The target is a lipocalin-like domain-containing protein from Pseudomonadota.

Target sequence: MVSSPWVGRWQGPEGTYLEITGGPGTYSVTVQNLDGPRSFNAKAGTDTLVFERDGVLETIHAGSGPETGMKWLADKRDCLIVKTGEGYCRD

Starting binder sequence: SPKLRKVRVIVDGQIVDIDVDEFPNYGKHSLPSDKDIEVDGKTYTVTLFYRKAKKQTVIRVRDENRNLVGELTVKEADMTSDVQTVEVDESLAQ

Folding the sequences together gives this model.
């Protein structure tokens, strides 16, 4: 399962972003929220990346802008989604 | 200091109140969440987030073209009301 196409920066609303580095198999995920960046070690799964944030396992999967549930991403087509309400897109 | 309960948006003297519970990310991972409101056939997007490191609440209001037409930043320690109010100023969009 390959997440190399995910490497790089993905833009969220309000200046948030998700940045993925490393691979194959083991990645670093940086989440820029409204307090600043936080970095996590991530492991590749089947078409996913998994990292732990604040005691919770988070799973990143690919999807469309509408699947994010986020208004300013609704017209995007190429997105990474942590959960409804937290998504990051290129297009 | 009061805990935020309601966001009030004023558009041309018209008041729209939004319960904080309608912003699912407020207080979570310092991530934003949005709620659309409609006033006189125009849609505005209200964004609410909490900056945990700075202990600040931020409210942003954007028009249909994503122009910022209102903003409030308030420190938790400076809050005097459980309602925070943002008045829309269309001239900010230019």
């Amino acid at each position: 399962m390959v997440s190399s196409p995910w490497v790089g920066r993905w833009q969220g609303p309000e200046g948030t972003y998700l940045e993925i580095t490393g691979g194959p198999g083991t990645y670093s995920v940086t989440v820029q929220n409204l307090d600043g960046p936080r970095s996590f070690n991530a492991k590749a799964g089947t078409d996913t990346l998994v990292f732990e944030r604040d005691g919770v396992l988070e799973t990143i999967h690919a999807g469309s802008g509408p699947e994010t549930g986020m208004k300013w991403l609704a017209d995007k087509r190429d997105c990474l989604i942590v959960k409804t309400g937290e998504g990051y897109c290129r297009d | 200091s009061p805990k935020l309960r309601k966001v009030r948006v004023i558009v041309d003297g018209q008041i729209v109140d939004i319960d904080v519970d309608e912003f699912p990310n407020y207080g979570k991972h310092s991530l934003p969440s949005d709620k659309d409101i409609e006033v006189d056939g125009k849609t505005y997007t209200v964004t609410l987030f909490y900056r945990k490191a700075k202990k600040q609440t931020v409210i942003r209001v954007r028009d249909e073209n994503r122009n910022l037409v209102g903003e409030l930043t308030v420190k938790e320690a400076d809050m005097t009301s459980d309602v925070q109010t943002v008045e829309v100023d269309e001239s900010l969009a230019q």

All structures and binding effects described here are computed predictions, not measurements.

What happens when R62Y puts a tyrosine in place of an arginine on the binder's fifth strand? Predicted binding is about the same, and the starting design remains the incumbent. Arg62 forms a salt bridge with target Glu14 and rests against target Trp72. Tyrosine keeps both partners, reaching the glutamate through a hydrogen bond, which may make up for the missing charge.

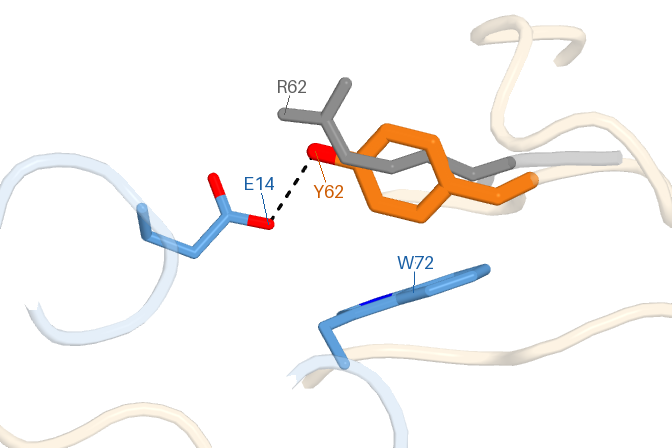
R62Y, with the old side chain in gray, the new one in orange, and target Glu14 and Trp72 in blue. Throughout, dashed lines are the polar contacts of just the one model drawn; the description keeps to bonds found in a majority of the models.

How does glutamine fare at the same position, in R62Q? Predicted affinity falls. Gln62 touches and hydrogen-bonds to target Trp72 but does not engage target Glu14, which also loses its contact with binder Thr47. Read alongside the tyrosine variant, this suggests that position 62 needs a polar link to the glutamate.

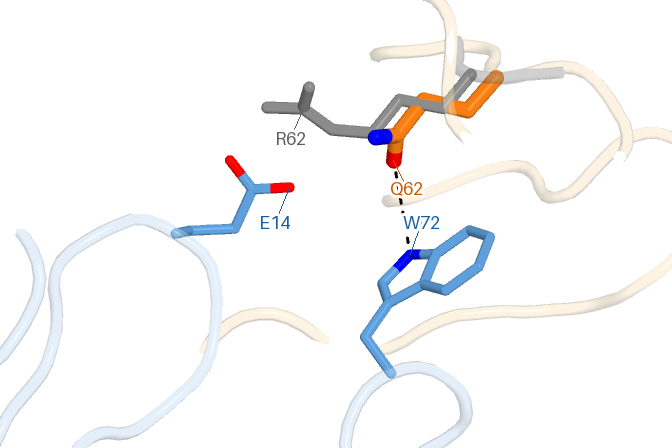
R62Q beside target Glu14 and Trp72.

What does R51H do on the binder's fourth strand? This variant underperforms in silico. Arg51 simply lies against target Leu34, whereas histidine adds hydrogen bonds to that residue's backbone and to target Asp35. However, binder Ser30 loses its backbone hydrogen bond to the same leucine, and binder Pro32 loses touch with it, so the new bonds may cost more than they bring.

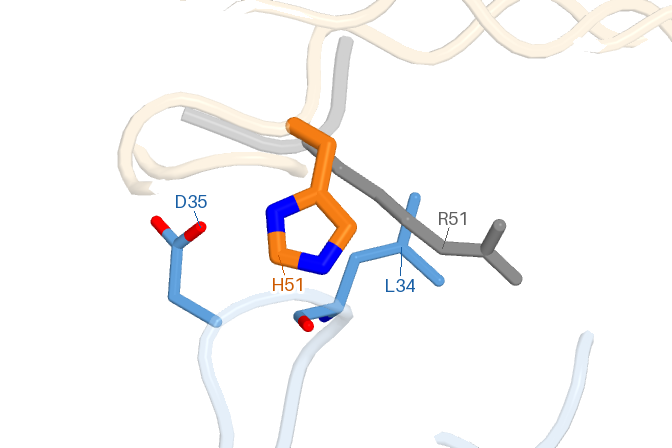
R51H with target Leu34 and Asp35.

What follows from reversing a charge in a binder loop with R66E? Predicted binding is weaker. Both side chains lean on target Trp72, so the contacts do not explain the difference, though longer-range electrostatics could contribute.

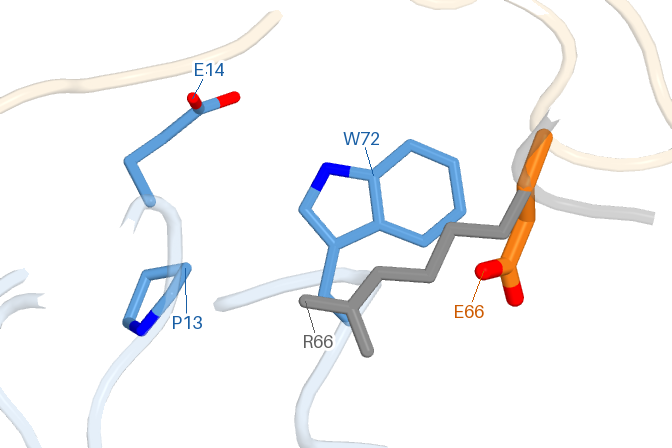
R66E near target Pro13, Glu14 and Trp72.

How does the fourth strand respond to F49R? Predicted affinity decreases sharply. Binder Phe49 makes a hydrophobic contact with target Leu34, and with arginine there the complex cannot be modelled reliably. One plausible reason is the cost of placing a charge against a nonpolar side chain.

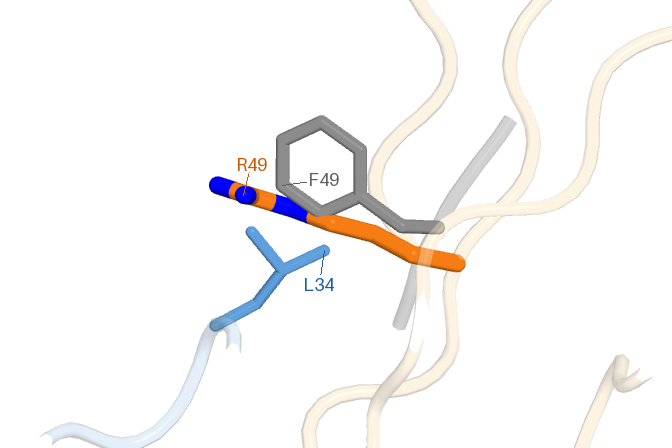
F49R and target Leu34.

Does T43D, on the same strand, make a difference? It is predicted to be harmless but no improvement, so the incumbent stays. Thr43 only grazes target Lys71, and aspartate finds no consistent partner on the target. Placing an acid near a lysine does not guarantee a salt bridge.

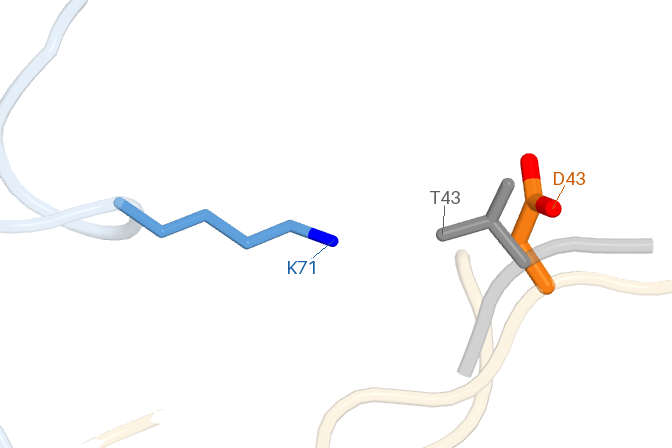
T43D and target Lys71.

What if P32H replaces a proline in a binder loop? The mutation is predicted to be harmful. Pro32 nestles against target Glu14 and Leu34, and histidine keeps both while adding target Pro13. Nearby, though, binder Asn25 loses its hydrogen bond to target Gly85, and binder His29 lets go of target Asn33 and Arg53. Proline restricts the backbone, so it may hold this loop in a useful shape.

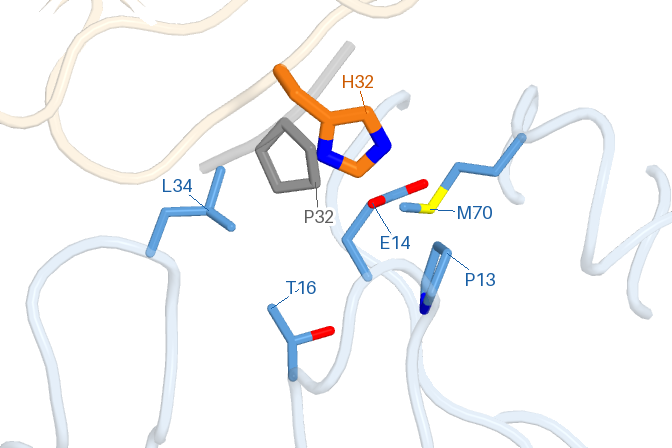
P32H among target Pro13, Glu14, Thr16, Leu34 and Met70.

And what of an acid there, in P32E? Predicted affinity falls below the incumbent's. Glu32 trades the proline's contacts for one with target Pro13 and brings its negative charge close to target Glu14. Binder Asn25 and His29 suffer the same losses as with histidine, so repulsion probably accompanies a disturbed loop.

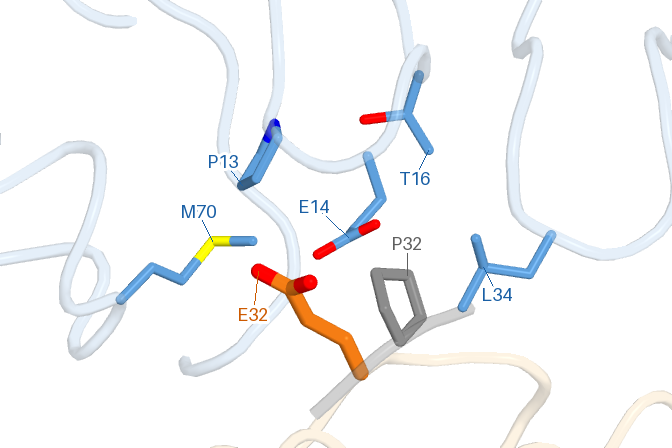
P32E among target Pro13, Glu14, Thr16, Leu34 and Met70.

How does the uncharged side chain of R66M compare with arginine? It underperforms in silico. Methionine still touches target Trp72, and again the contacts offer no explanation. Since both an acidic and a neutral replacement fall short, the positive charge or hydrogen-bonding ability of binder Arg66 may matter.

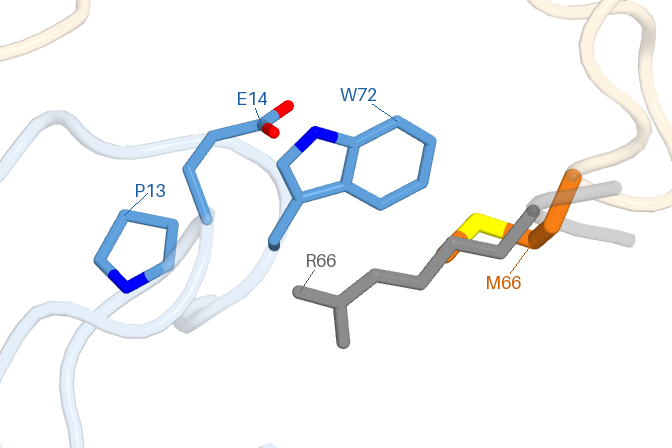
R66M near target Pro13, Glu14 and Trp72.

What comes of L31R, next to the binder's loop proline? Predicted binding weakens. Leu31 sits against target Glu86, while arginine only skims target Leu34 and the stretch from Lys83 to Glu86. Binder Asn25 and His29 also lose their hydrogen bonds to target Gly85 and Asn33, respectively. The charged side chain seems to find no snug place here.

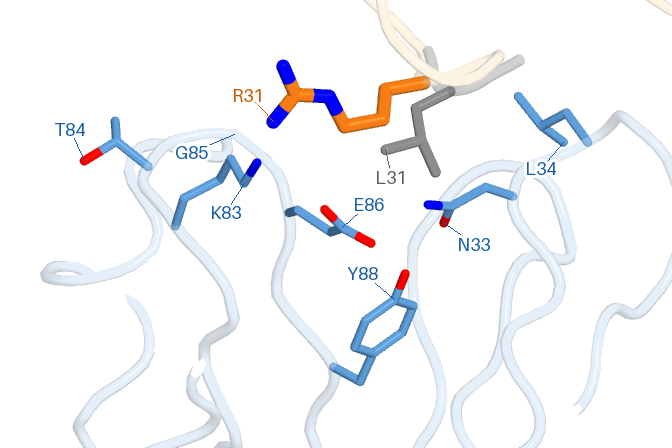
L31R with target Asn33, Leu34, Lys83, Thr84, Gly85, Glu86 and Tyr88.

What is the effect of an aromatic ring in this loop, with S30F? Predicted affinity decreases. Ser30 touches target Asn33 and hydrogen-bonds to target Asp35. Phenylalanine keeps the backbone hydrogen bond with target Leu34 and lies against that leucine and the aspartate, but has no hydroxyl to offer the acid. A small polar side chain appears to suit this spot better.

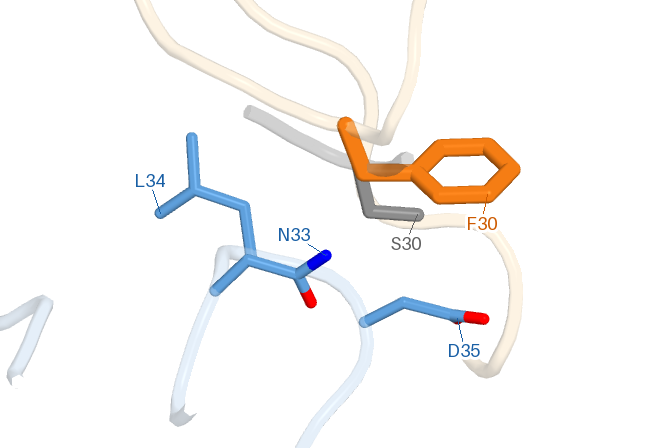
S30F beside target Asn33, Leu34 and Asp35.

What happens when F49M exchanges a ring on the fourth strand for a flexible chain? Predicted binding is stronger, and this variant becomes the incumbent. Met49 preserves the contact with target Leu34 and also reaches target Glu14. Some interactions fade elsewhere, including the hydrogen bond from binder His29 to target Asp54. Methionine may compensate by molding to the surface while remaining hydrophobic.

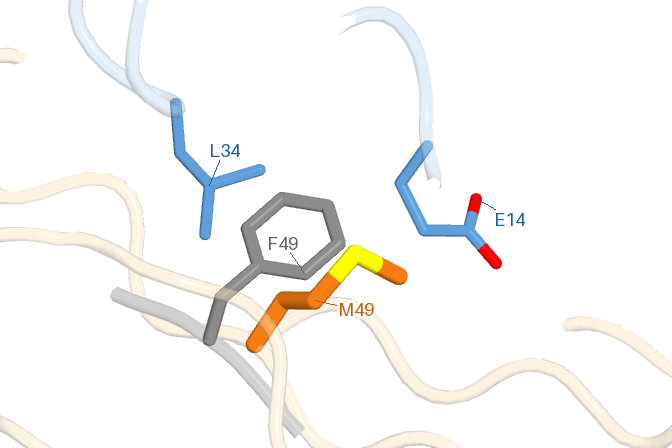
F49M with target Glu14 and Leu34.

With F49M in place, what does L31M do in the loop? Predicted affinity rises greatly, and the new incumbent carries both mutations. Where leucine rested on target Glu86 alone, Met31 also meets target Thr16, Asn33, Met70 and Tyr88. Its unbranched chain probably enters a space that leucine cannot fill. Binder His29 also gains a contact with target Lys83 and a hydrogen bond to the backbone of target Thr84, although binder Lys52 and Ala53 give up their backbone hydrogen bonds to target Asp35.

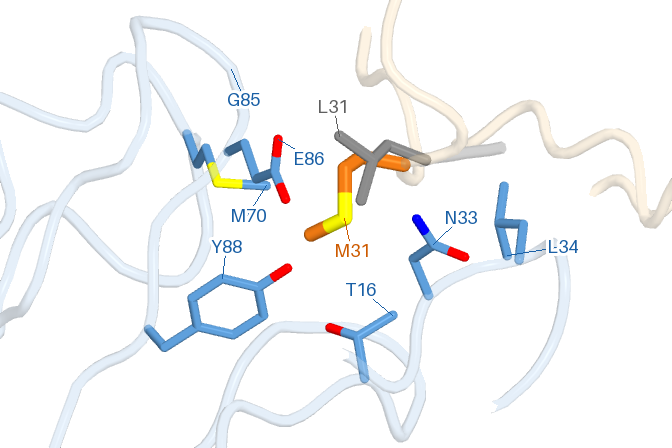
L31M among target Thr16, Asn33, Met70, Glu86 and Tyr88.

How does the hydrophobic substitution P32L fare in this design? It underperforms the incumbent in silico by a wide margin. Leucine keeps target Leu34 and swaps target Glu14 for Met70. Meanwhile, binder Ser30 loses its backbone bond to target Leu34, and binder Met31 no longer reaches target Thr16. Every replacement tried for Pro32 unsettles its neighbors, supporting the idea that it shapes the loop.

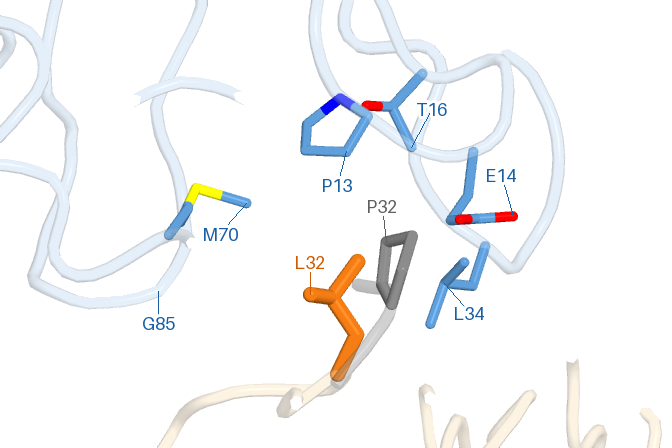
P32L with target Glu14, Thr16, Leu34 and Met70.

What about N25H, at a loop position earlier in the binder? Predicted affinity is essentially unchanged, and the mutation is not kept. In the incumbent, Asn25 only brushes target Thr84 and Gly85. Histidine sits more firmly against them, but that closer contact seems to add little.

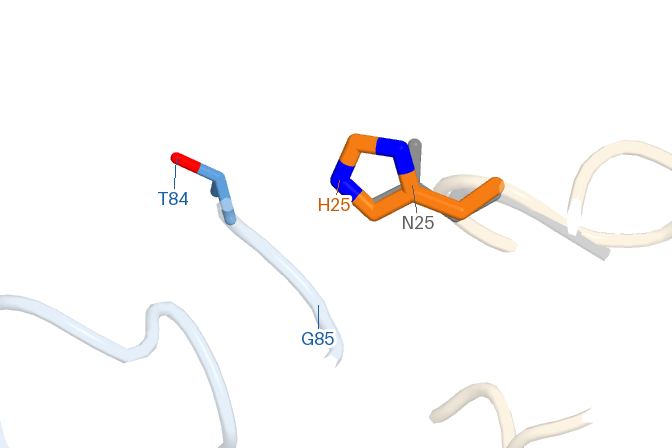
N25H beside target Thr84 and Gly85.

Does exchanging one ring for another in the loop, with H29Y, matter? Predicted binding holds level, so the incumbent keeps its histidine. Tyr29 retains the contacts with target Lys83 and Gly85 but drops the hydrogen bond to the backbone of target Thr84, suggesting that this bond is dispensable.

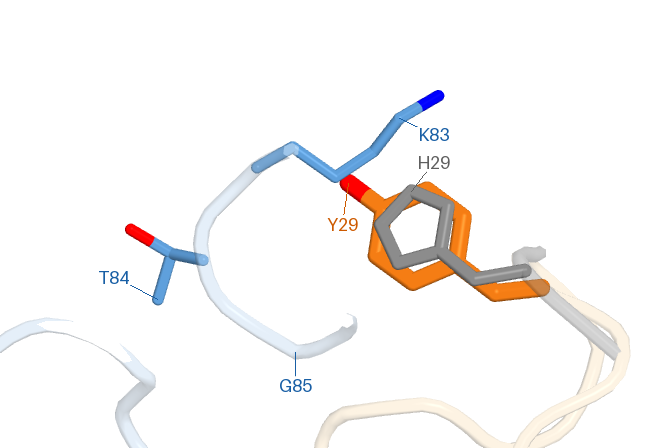
H29Y with target Lys83, Thr84 and Gly85.

What if M49Y returns an aromatic ring to the fourth strand? Predicted binding is much weaker. Tyrosine touches target Glu14 and Leu34 just as methionine does, so its partners alone do not explain the drop. Binder His29 loses its hold on target Lys83 and Thr84, while binder Asn25 regains its bond to target Gly85. The rigid ring and its hydroxyl may shift how the binder sits.

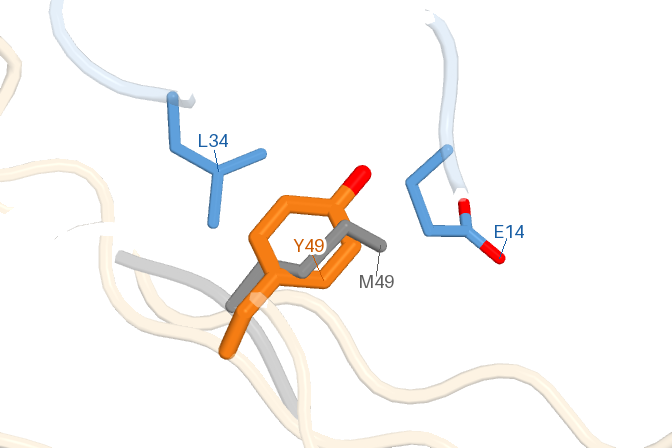
M49Y with target Glu14 and Leu34.

The best design overall carries F49M and L31M. Its interface is modelled with confidence, and its predicted binding is far stronger than that of the starting design.

Final binder sequence: SPKLRKVRVIVDGQIVDIDVDEFPNYGKHSMPSDKDIEVDGKTYTVTLMYRKAKKQTVIRVRDENRNLVGELTVKEADMTSDVQTVEVDESLAQ

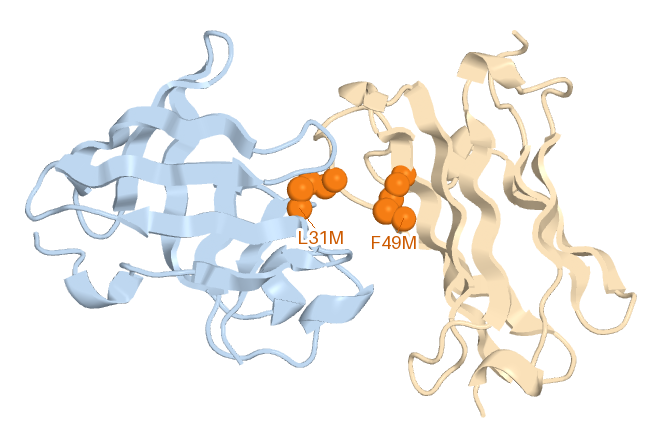
The whole final complex, with the target in pale blue, the binder in pale orange, and the side chains changed by F49M and L31M as orange spheres.

For this target, the predictions favor flexible hydrophobic side chains at binder positions 31 and 49. Methionine at 31 fits among target Thr16, Asn33, Met70, Glu86 and Tyr88, and methionine at 49 lies across target Glu14 and Leu34. In the loop, they favor a small hydrogen-bonding serine at 30, facing target Asp35, and a proline at 32. Target Glu14 is best met by a polar partner at binder position 62, either arginine or tyrosine, alongside the salt bridge from binder Arg60, which is untested. Arginine is preferred at binder position 66, beside target Trp72. Binder positions 25, 29 and 43 tolerate the substitutions tried.

The predictions argue against arginine at binder positions 31 or 49, tyrosine at 49, a bulky ring at 30, histidine at 51, glutamine at 62, and replacing Pro32 or Arg66. They also suggest judging each new contact by what it costs elsewhere, especially in the binder loop from His29 to Pro32.